The starting design was a 118-residue nanobody, modelled with all three CDRs against a set of strands and an adjoining loop of acyl-coenzyme A thioesterase THEM4 from Lachnospiraceae. All structures and binding outcomes here were computed, not measured.

Target: MTEKVQFKHCFVCGPENPIGLHVPIEEGDKKAWCRWTAGEDFAGYTNVLHGGIMASIMDDLMAHATYSLGIEVVTAHLEMDYKSPAYIGDELDCEAHVTDVGKGRSMRLEGTIYCGDRLVVQARSVMVIVAHFGEDKK

Starting nanobody, numbered sequentially along the chain: QVQLQESGGGLVQAGGSLRLSCAASGYLLSFSRVGWYRQAPGKEREFVAAIYVSGSTEYADSVKGRFTISRDNAKNTVYLQMNSLKPEDTAVYYCAAGRFANPEREYWGQGTQVTVSS

Co-folded model of the target and the binder:
């Protein structure tokens, strides 16, 4: 039985961060996803969800997508292509998956955000392995 | 209304090839992960291959190197090229489009039979 990894003060998923998004992230084998409704407090322009909030969700999902491999990562590169706007009140389907596990300490990931069937974000990243959970702590 | 339609199934001798097509109406396959799945009699449906919005692909170990998934956005169609077919590949093949974050918006075709004789 594999314990779910949780960083209590993470801005996106941490349950103990009093200003965090508290996104309920789910994990599978080299995948992570969530459904999240854009709250009014996260607006950029009137009625429009701030693009940085979507970037933070994608960054955290991409890390969570690696956790089934027993590793902790940090982001070395994140690209966000904003295909259409998200609005306050939109329910977002967000997901990420590992596309390549390199020979070194780096990994490549991709992700998307949808509202209904409308593509809002297409993303990709490079993550760097910094630890292995459990036995690899120093 | 979203509809997916598979085609290209049939009877083929072991070692042969088939190309399956999954055409969609009411839904743009270029904006979706599209997967192929198969179900043999008496067995659970199993994953075969997927193509993501980015164009990245994923394959089950049992078909890697023999099957190739691809997409033609102009025709709103996803293909599964199946080479070096084996009797074990005999199944009904289904395409599905959607995202794993929202299973309620996953759309399935009706399936096409592939039979590989020895």
């Amino acid at each position: 039985m594999t314990e779910k990894v949780q960083f209590k003060h993470c801005f996106v998923c941490g349950p103990e961060n009093p200003i965090g998004l508290h996104v309920p992230i789910e994990e599978g084998d080299k995948k992570a996803w969530c459904r999240w409704t854009a709250g009014e407090d996260f607006a950029g322009y009137t009625n429009v969800l701030h693009g940085g909030i979507m970037a933070s969700i994608m960054d955290d999902l991409m890390a969570h997508a690696t956790y089934s491999l027993g590793i902790e990562v940090v982001t070395a590169h994140l690209e966000m292509d904003y295909k259409s706007p998200a609005y306050i009140g939109d329910e977002l389907d967000c997901e990420a998956h590992v596309t390549d596990v390199g020979k070194g300490r780096s990994m490549r990931l991709e992700g998307t955000i949808y509202c209904g069937d409308r593509l809002v974000v297409q993303a990709r990243s490079v993550m760097v392995i910094v630890a292995h959970f459990g036995e690899d702590k120093k | 209304q979203v509809q997916l339609q598979e085609s290209g199934g049939g009877l083929v001798q072991a070692g042969g090839s088939l190309r399956l097509s999954c055409a969609a109406s009411g839904y743009l396959l270029s904006f979706s992960r599209v997967g192929w799945y198969r179900q043999a009699p008496g067995k659970e449906r199993e994953f075969v291959a997927a193509i993501y919005v980015s164009g990245s692909t994923e394959y089950a170990d049992s078909v890697k190197g023999r099957f190739t998934i691809s997409r033609d956005n102009a025709k709103n169609t996803v293909y599964l090229q199946m080479n070096s077919l084996k009797p074990e590949d005999t199944a009904v093949y289904y395409c599905a489009a959607g995202r794993f974050a929202n299973p309620e918006r996953e759309y399935w075709g009706q399936g096409t039979q592939v039979t590989v004789s020895s």

In CDR3, Phe100 and Ala101 made backbone hydrogen bonds to target Glu95 and rested on target Trp33, while Arg99 and Arg105 paired with target aspartates. CDR1 lay by the target's Tyr114 and Asp117, and CDR2 by its His97 and Glu110. Each mutant was made from and compared with the reference, the best design up to that point.

Asn102Ser reduced predicted target engagement relative to the reference. The asparagine had hydrogen-bonded to and leaned on target Asp93, which a shorter serine may not reach. The mutant could not be placed reliably, so this remained an inference.

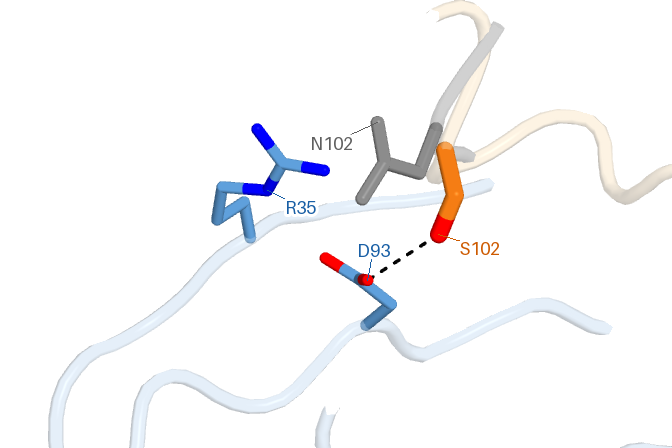
Asn102Ser near target Arg35 and Asp93, with the old side chain gray, the new one orange and target residues blue. The close-ups each come from a single predicted structure, whose polar contacts are dashed; the text follows the consensus of the predictions, so the two can differ.

With Arg99Asn and Arg105Lys in place, the binder was predicted to underperform the reference and had no dependable pose. Arg99 had formed salt bridges with target Asp93 and Asp117, and Arg105 with Asp117. Neutral asparagine cannot replace such bridges, although its effect was not separated from the lysine's.

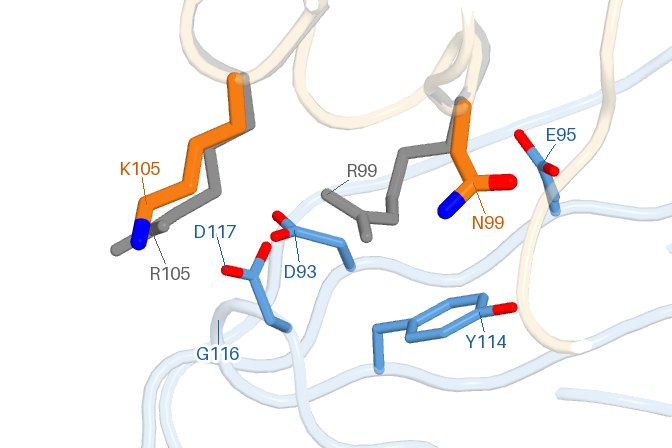
Arg99Asn and Arg105Lys with target Asp93, Tyr114 and Asp117.

For modelled binding, Val53His with Ser54Thr was detrimental. In CDR2, Val53 had only grazed target Tyr114, Leu119 and Gln122, and Ser54 had hydrogen-bonded to target Glu110. Both replacements added bulk, but the mutant's position was too uncertain to establish crowding.

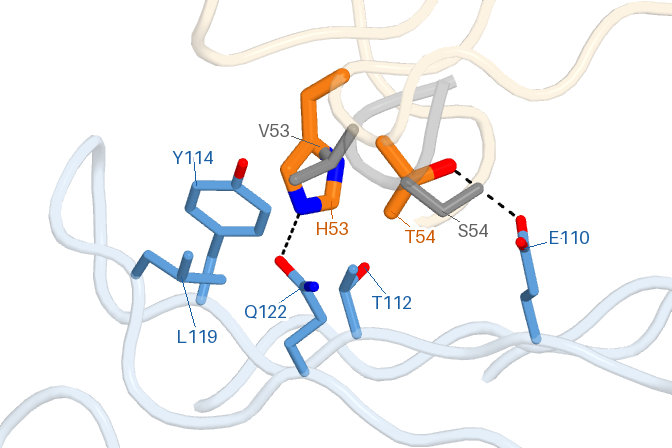
Val53His and Ser54Thr with target Glu110, Tyr114, Leu119 and Gln122.

Glu104Gly with Arg105Lys lowered computed engagement and left the pose unresolved. Glu104 had brushed target Arg35, while Arg105 had lain against target Gly116 and paired with Asp117 beside it. Glycine may have loosened CDR3, or lysine may have kept the charge without arginine's geometry.

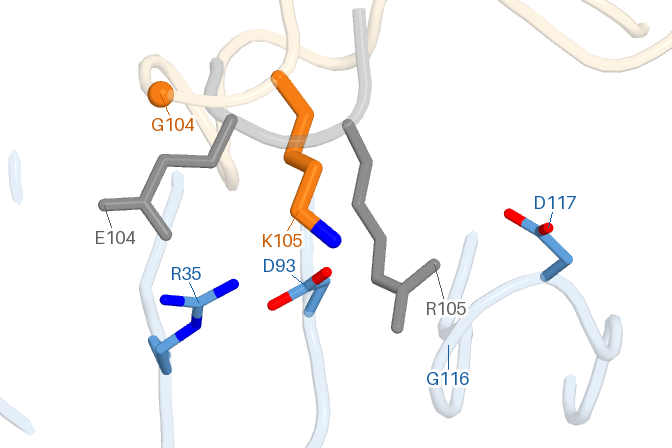
Glu104Gly and Arg105Lys with target Arg35, Gly116 and Asp117.

Carrying Val53Thr and Ala101Gly, the binder fell short of the reference in prediction, with no trustworthy placement. Val53 had been marginal, but Ala101 had sat against target Trp33 and Asp93. Losing its methyl group could have cost packing and loosened the backbone that bonded to target Glu95.

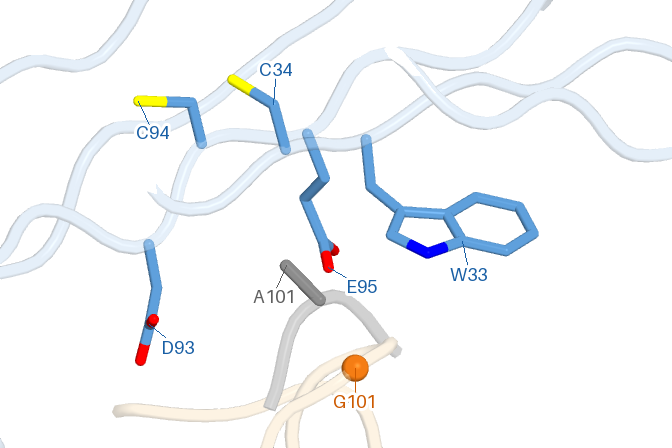
Ala101Gly with target Trp33, Asp93 and Glu95.

Asn102Arg was predicted to harm binding. It replaced the hydrogen-bond partner of target Asp93 with a long, positive side chain. The charges were complementary, but no reliable pose emerged, and the contacts did not explain the result.

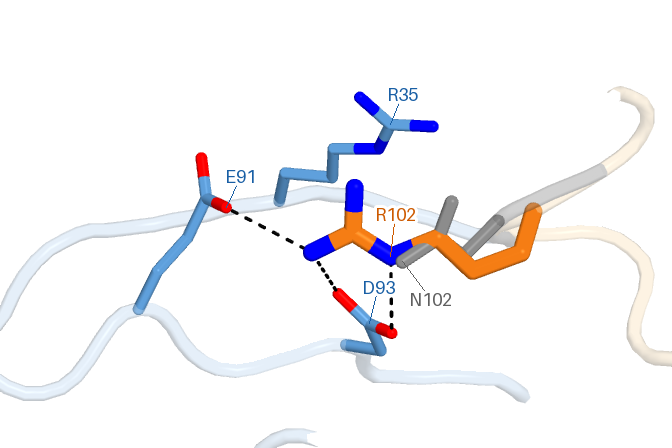
Asn102Arg with target Arg35, Glu91 and Asp93.

Ser32Ala with Arg105Ser weakened modelled engagement, and the new contacts could not be assigned. Ser32 in CDR1 had scarcely touched target Tyr114, so removal of the salt bridge from Arg105 to target Asp117 seemed the likelier cost, though neither mutation was tested alone.

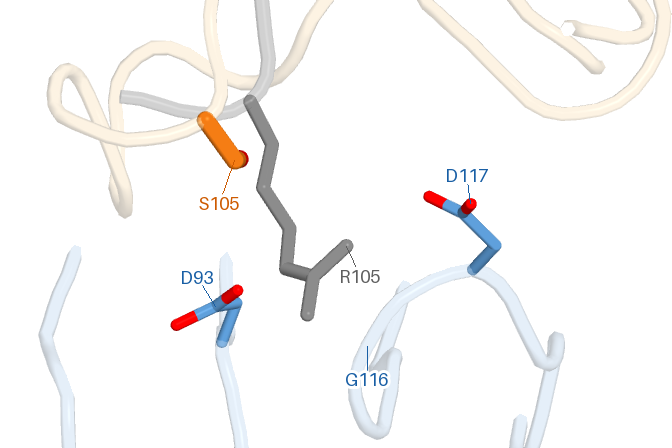
Arg105Ser with target Asp93, Gly116 and Asp117.

With Tyr27Trp and Tyr52Leu, the binder was expected to bind less well than the reference. The tyrosines had rested on target Asp117 and His97, respectively. One ring was enlarged and the other removed, and without a settled pose neither change could be singled out.

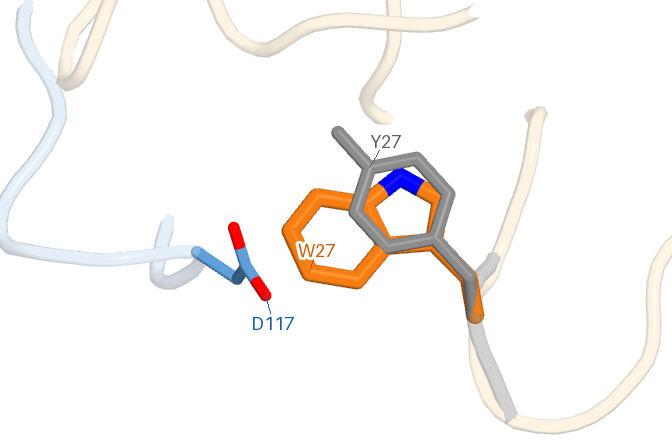
Tyr27Trp beside target Asp117, with the mutant laid onto the earlier pose.

For predicted binding, Arg99Phe was unfavorable and gave no clear pose, so the starting design remained the reference. Phenylalanine could in principle have kept the arginine's packing against target Tyr114, but not its salt bridges to target Asp93 and Asp117. This suggested that the position needed charge.

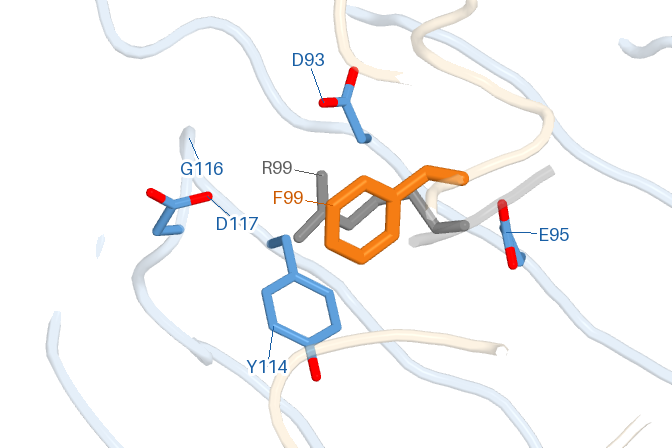
Arg99Phe with target Asp93, Tyr114 and Asp117.

Ser30Arg with Ser54Gly improved predicted engagement, and both were carried forward. Neither residue at position 30 made a steady contact. Gly54 gave up the serine's hydrogen bond to target Glu110 and only skimmed that residue and Gln122. However, binder Val53 now packed against target Gln122, and binder Ser56 hydrogen-bonded to target His97 and met target Thr99. Glycine may have let CDR2 settle differently, though its share was not isolated.

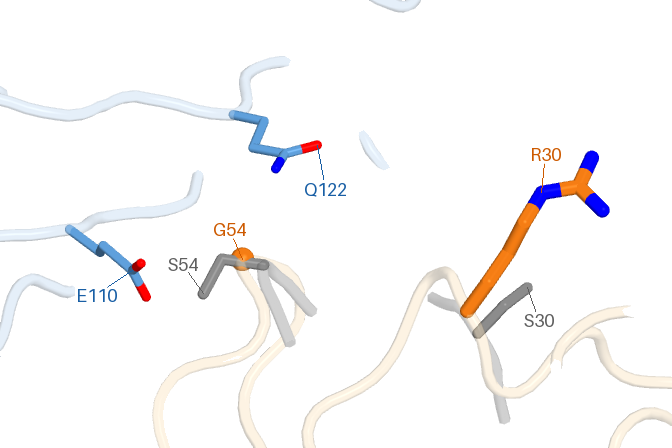
Ser54Gly and Ser30Arg with target Glu110 and Gln122.

With Leu29Glu and Phe100Ile added, the binder far outperformed the reference in prediction and replaced it. Leu29 had made no steady contact, whereas Glu29 formed a backbone hydrogen bond to target Tyr114. Ile100 kept the phenylalanine's packing against target Lys31, Trp33 and Glu95 and its backbone bond, so these needed no aromatic ring.

Binder Arg30 gained packing and a salt bridge with target Asp117 as binder Tyr27 left it. Binder Ser32 gained a hydrogen bond to target Glu95, while binder Val53 lost its packing against target Thr112 and Gln122. A reseated CDR1 plausibly explained the gain, but either mutation could have driven it.

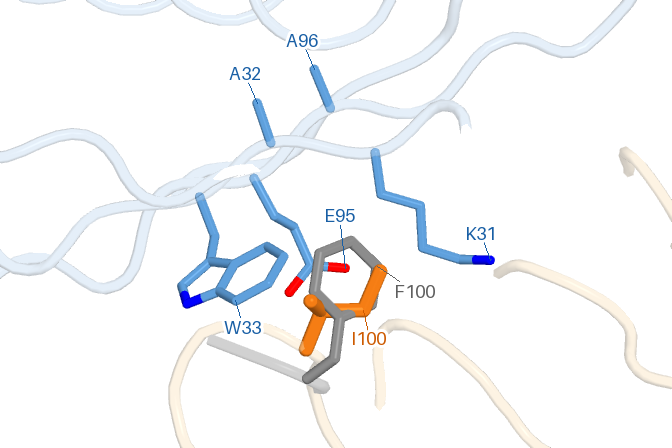
Phe100Ile with target Lys31, Trp33 and Glu95.

For computed binding, Ala101Tyr with Arg105Met was strongly detrimental. Tyr101 still touched target Trp33 but lost the alanine's packing against target Asp93 and backbone bond to target Glu95. Met105 found no steady partner in place of target Asp117. Binder Arg99 also lost its bridge to that aspartate, and binder Ile100 came off Trp33. Added bulk, lost charge or both probably displaced CDR3.

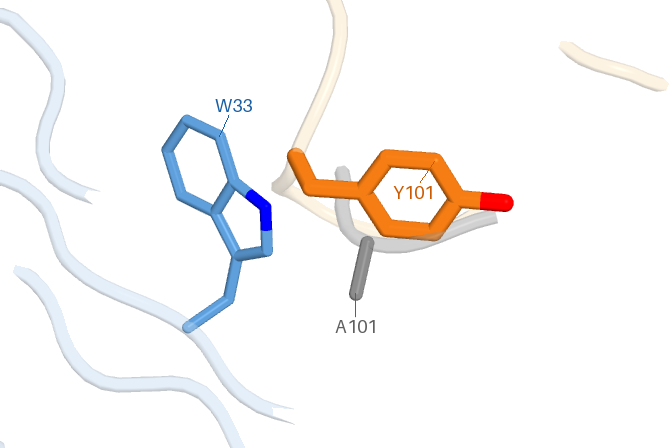
Ala101Tyr beside target Trp33, with the earlier binder laid onto the new pose.

Asn102Arg, made on the current reference, increased predicted engagement and was kept. Where asparagine had offered a hydrogen bond to target Asp93, arginine formed salt bridges with target Glu91 and Asp93 and lay against target Arg35 despite their like charge. Binder Ile100 gained contact with target His97, and binder Arg33 was no longer close to the similarly charged target Lys31. Binder Phe31 and Ser32 lost contacts with target Tyr114. Since this mutation had hurt the starting design, the intervening changes had presumably positioned the loop to use it.

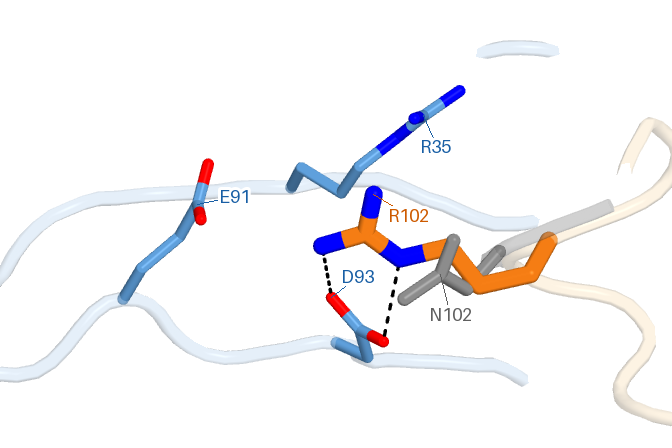
Asn102Arg among target Arg35, Glu91 and Asp93.

With Ser32Pro and Arg102Tyr in place, the binder was modelled to fall far below the reference. Pro32 packed against target Glu95 and Tyr114 but lacked the serine's hydrogen bond to Glu95. Tyr102 contacted target Trp33, Arg35 and Asp93 and bonded to the Arg35 backbone, but the arginine's salt bridges were gone. Binder Arg99 lost its bridge to target Asp117, and binder Ile100 and Ala101 lost some packing. New polar contacts from binder Tyr52 and Glu58 to target Lys31 apparently could not compensate.

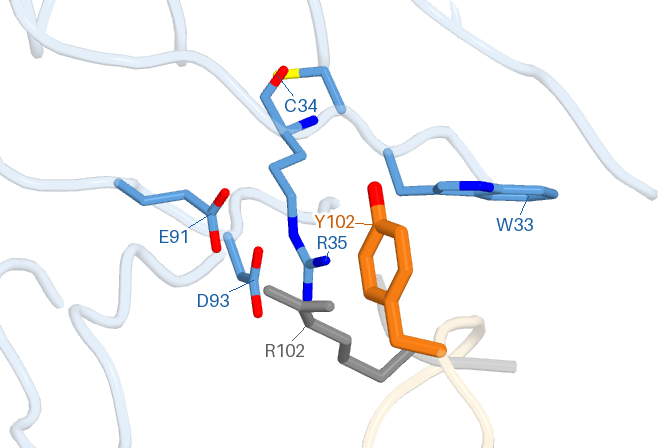
Arg102Tyr with target Trp33, Arg35, Glu91 and Asp93.

For predicted binding, Tyr52Trp was about neutral, and it was not kept. Tryptophan preserved the tyrosine's packing against target His97 and added a hydrogen bond to it, so either aromatic side chain seemed adequate.

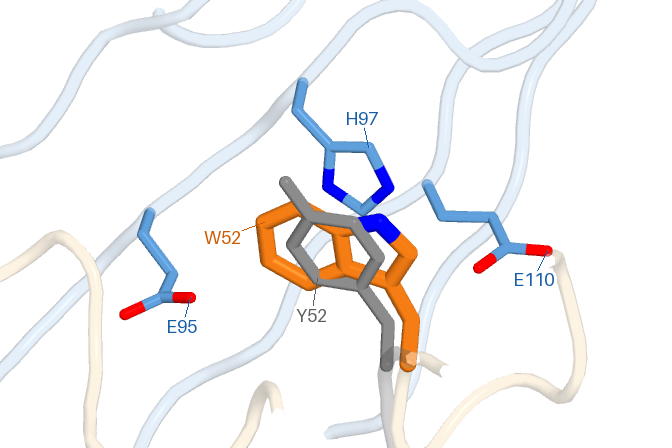
Tyr52Trp with target Glu95, His97 and Glu110.

The best design carried Leu29Glu, Ser30Arg, Ser54Gly, Phe100Ile and Asn102Arg. It had a confidently modelled interface and was predicted to bind far better than the start.

Final nanobody: QVQLQESGGGLVQAGGSLRLSCAASGYLERFSRVGWYRQAPGKEREFVAAIYVGGSTEYADSVKGRFTISRDNAKNTVYLQMNSLKPEDTAVYYCAAGRIARPEREYWGQGTQVTVSS

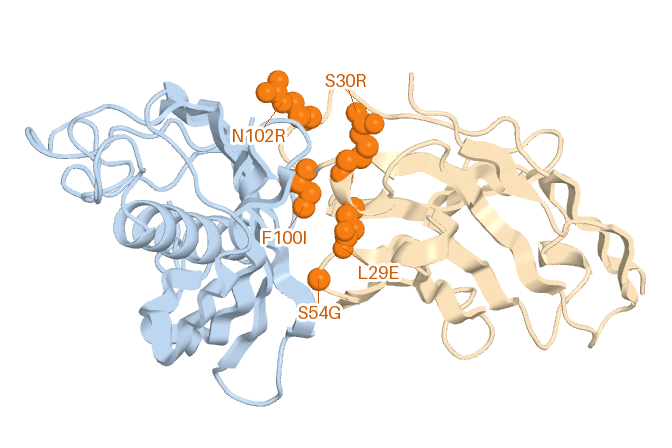
The final complex, with the target pale blue, the binder pale orange and side chains changed from the start as orange spheres.

Overall, the predictions favored arginines facing the target's acidic Glu91, Asp93 and Asp117, supplied by binder positions 30, 99 and 102, the last only after other mutations were in place. They also favored isoleucine at 100 and alanine at 101, packed against target Trp33 with backbone bonds to target Glu95. Support came from the binder's Glu29 backbone, hydrogen-bonding serines at 32 and 56, an aromatic at 52, Pro103 against target Trp33, and Glu104 paired with target Arg35.

The predictions disfavored removing the charge at binder position 99 and shortening 102 to serine. On the evidence of paired mutations only, they also disfavored glycine or tyrosine at 101, proline at 32, tyrosine at 102, and replacing Arg105, although that residue was not among the final contacts.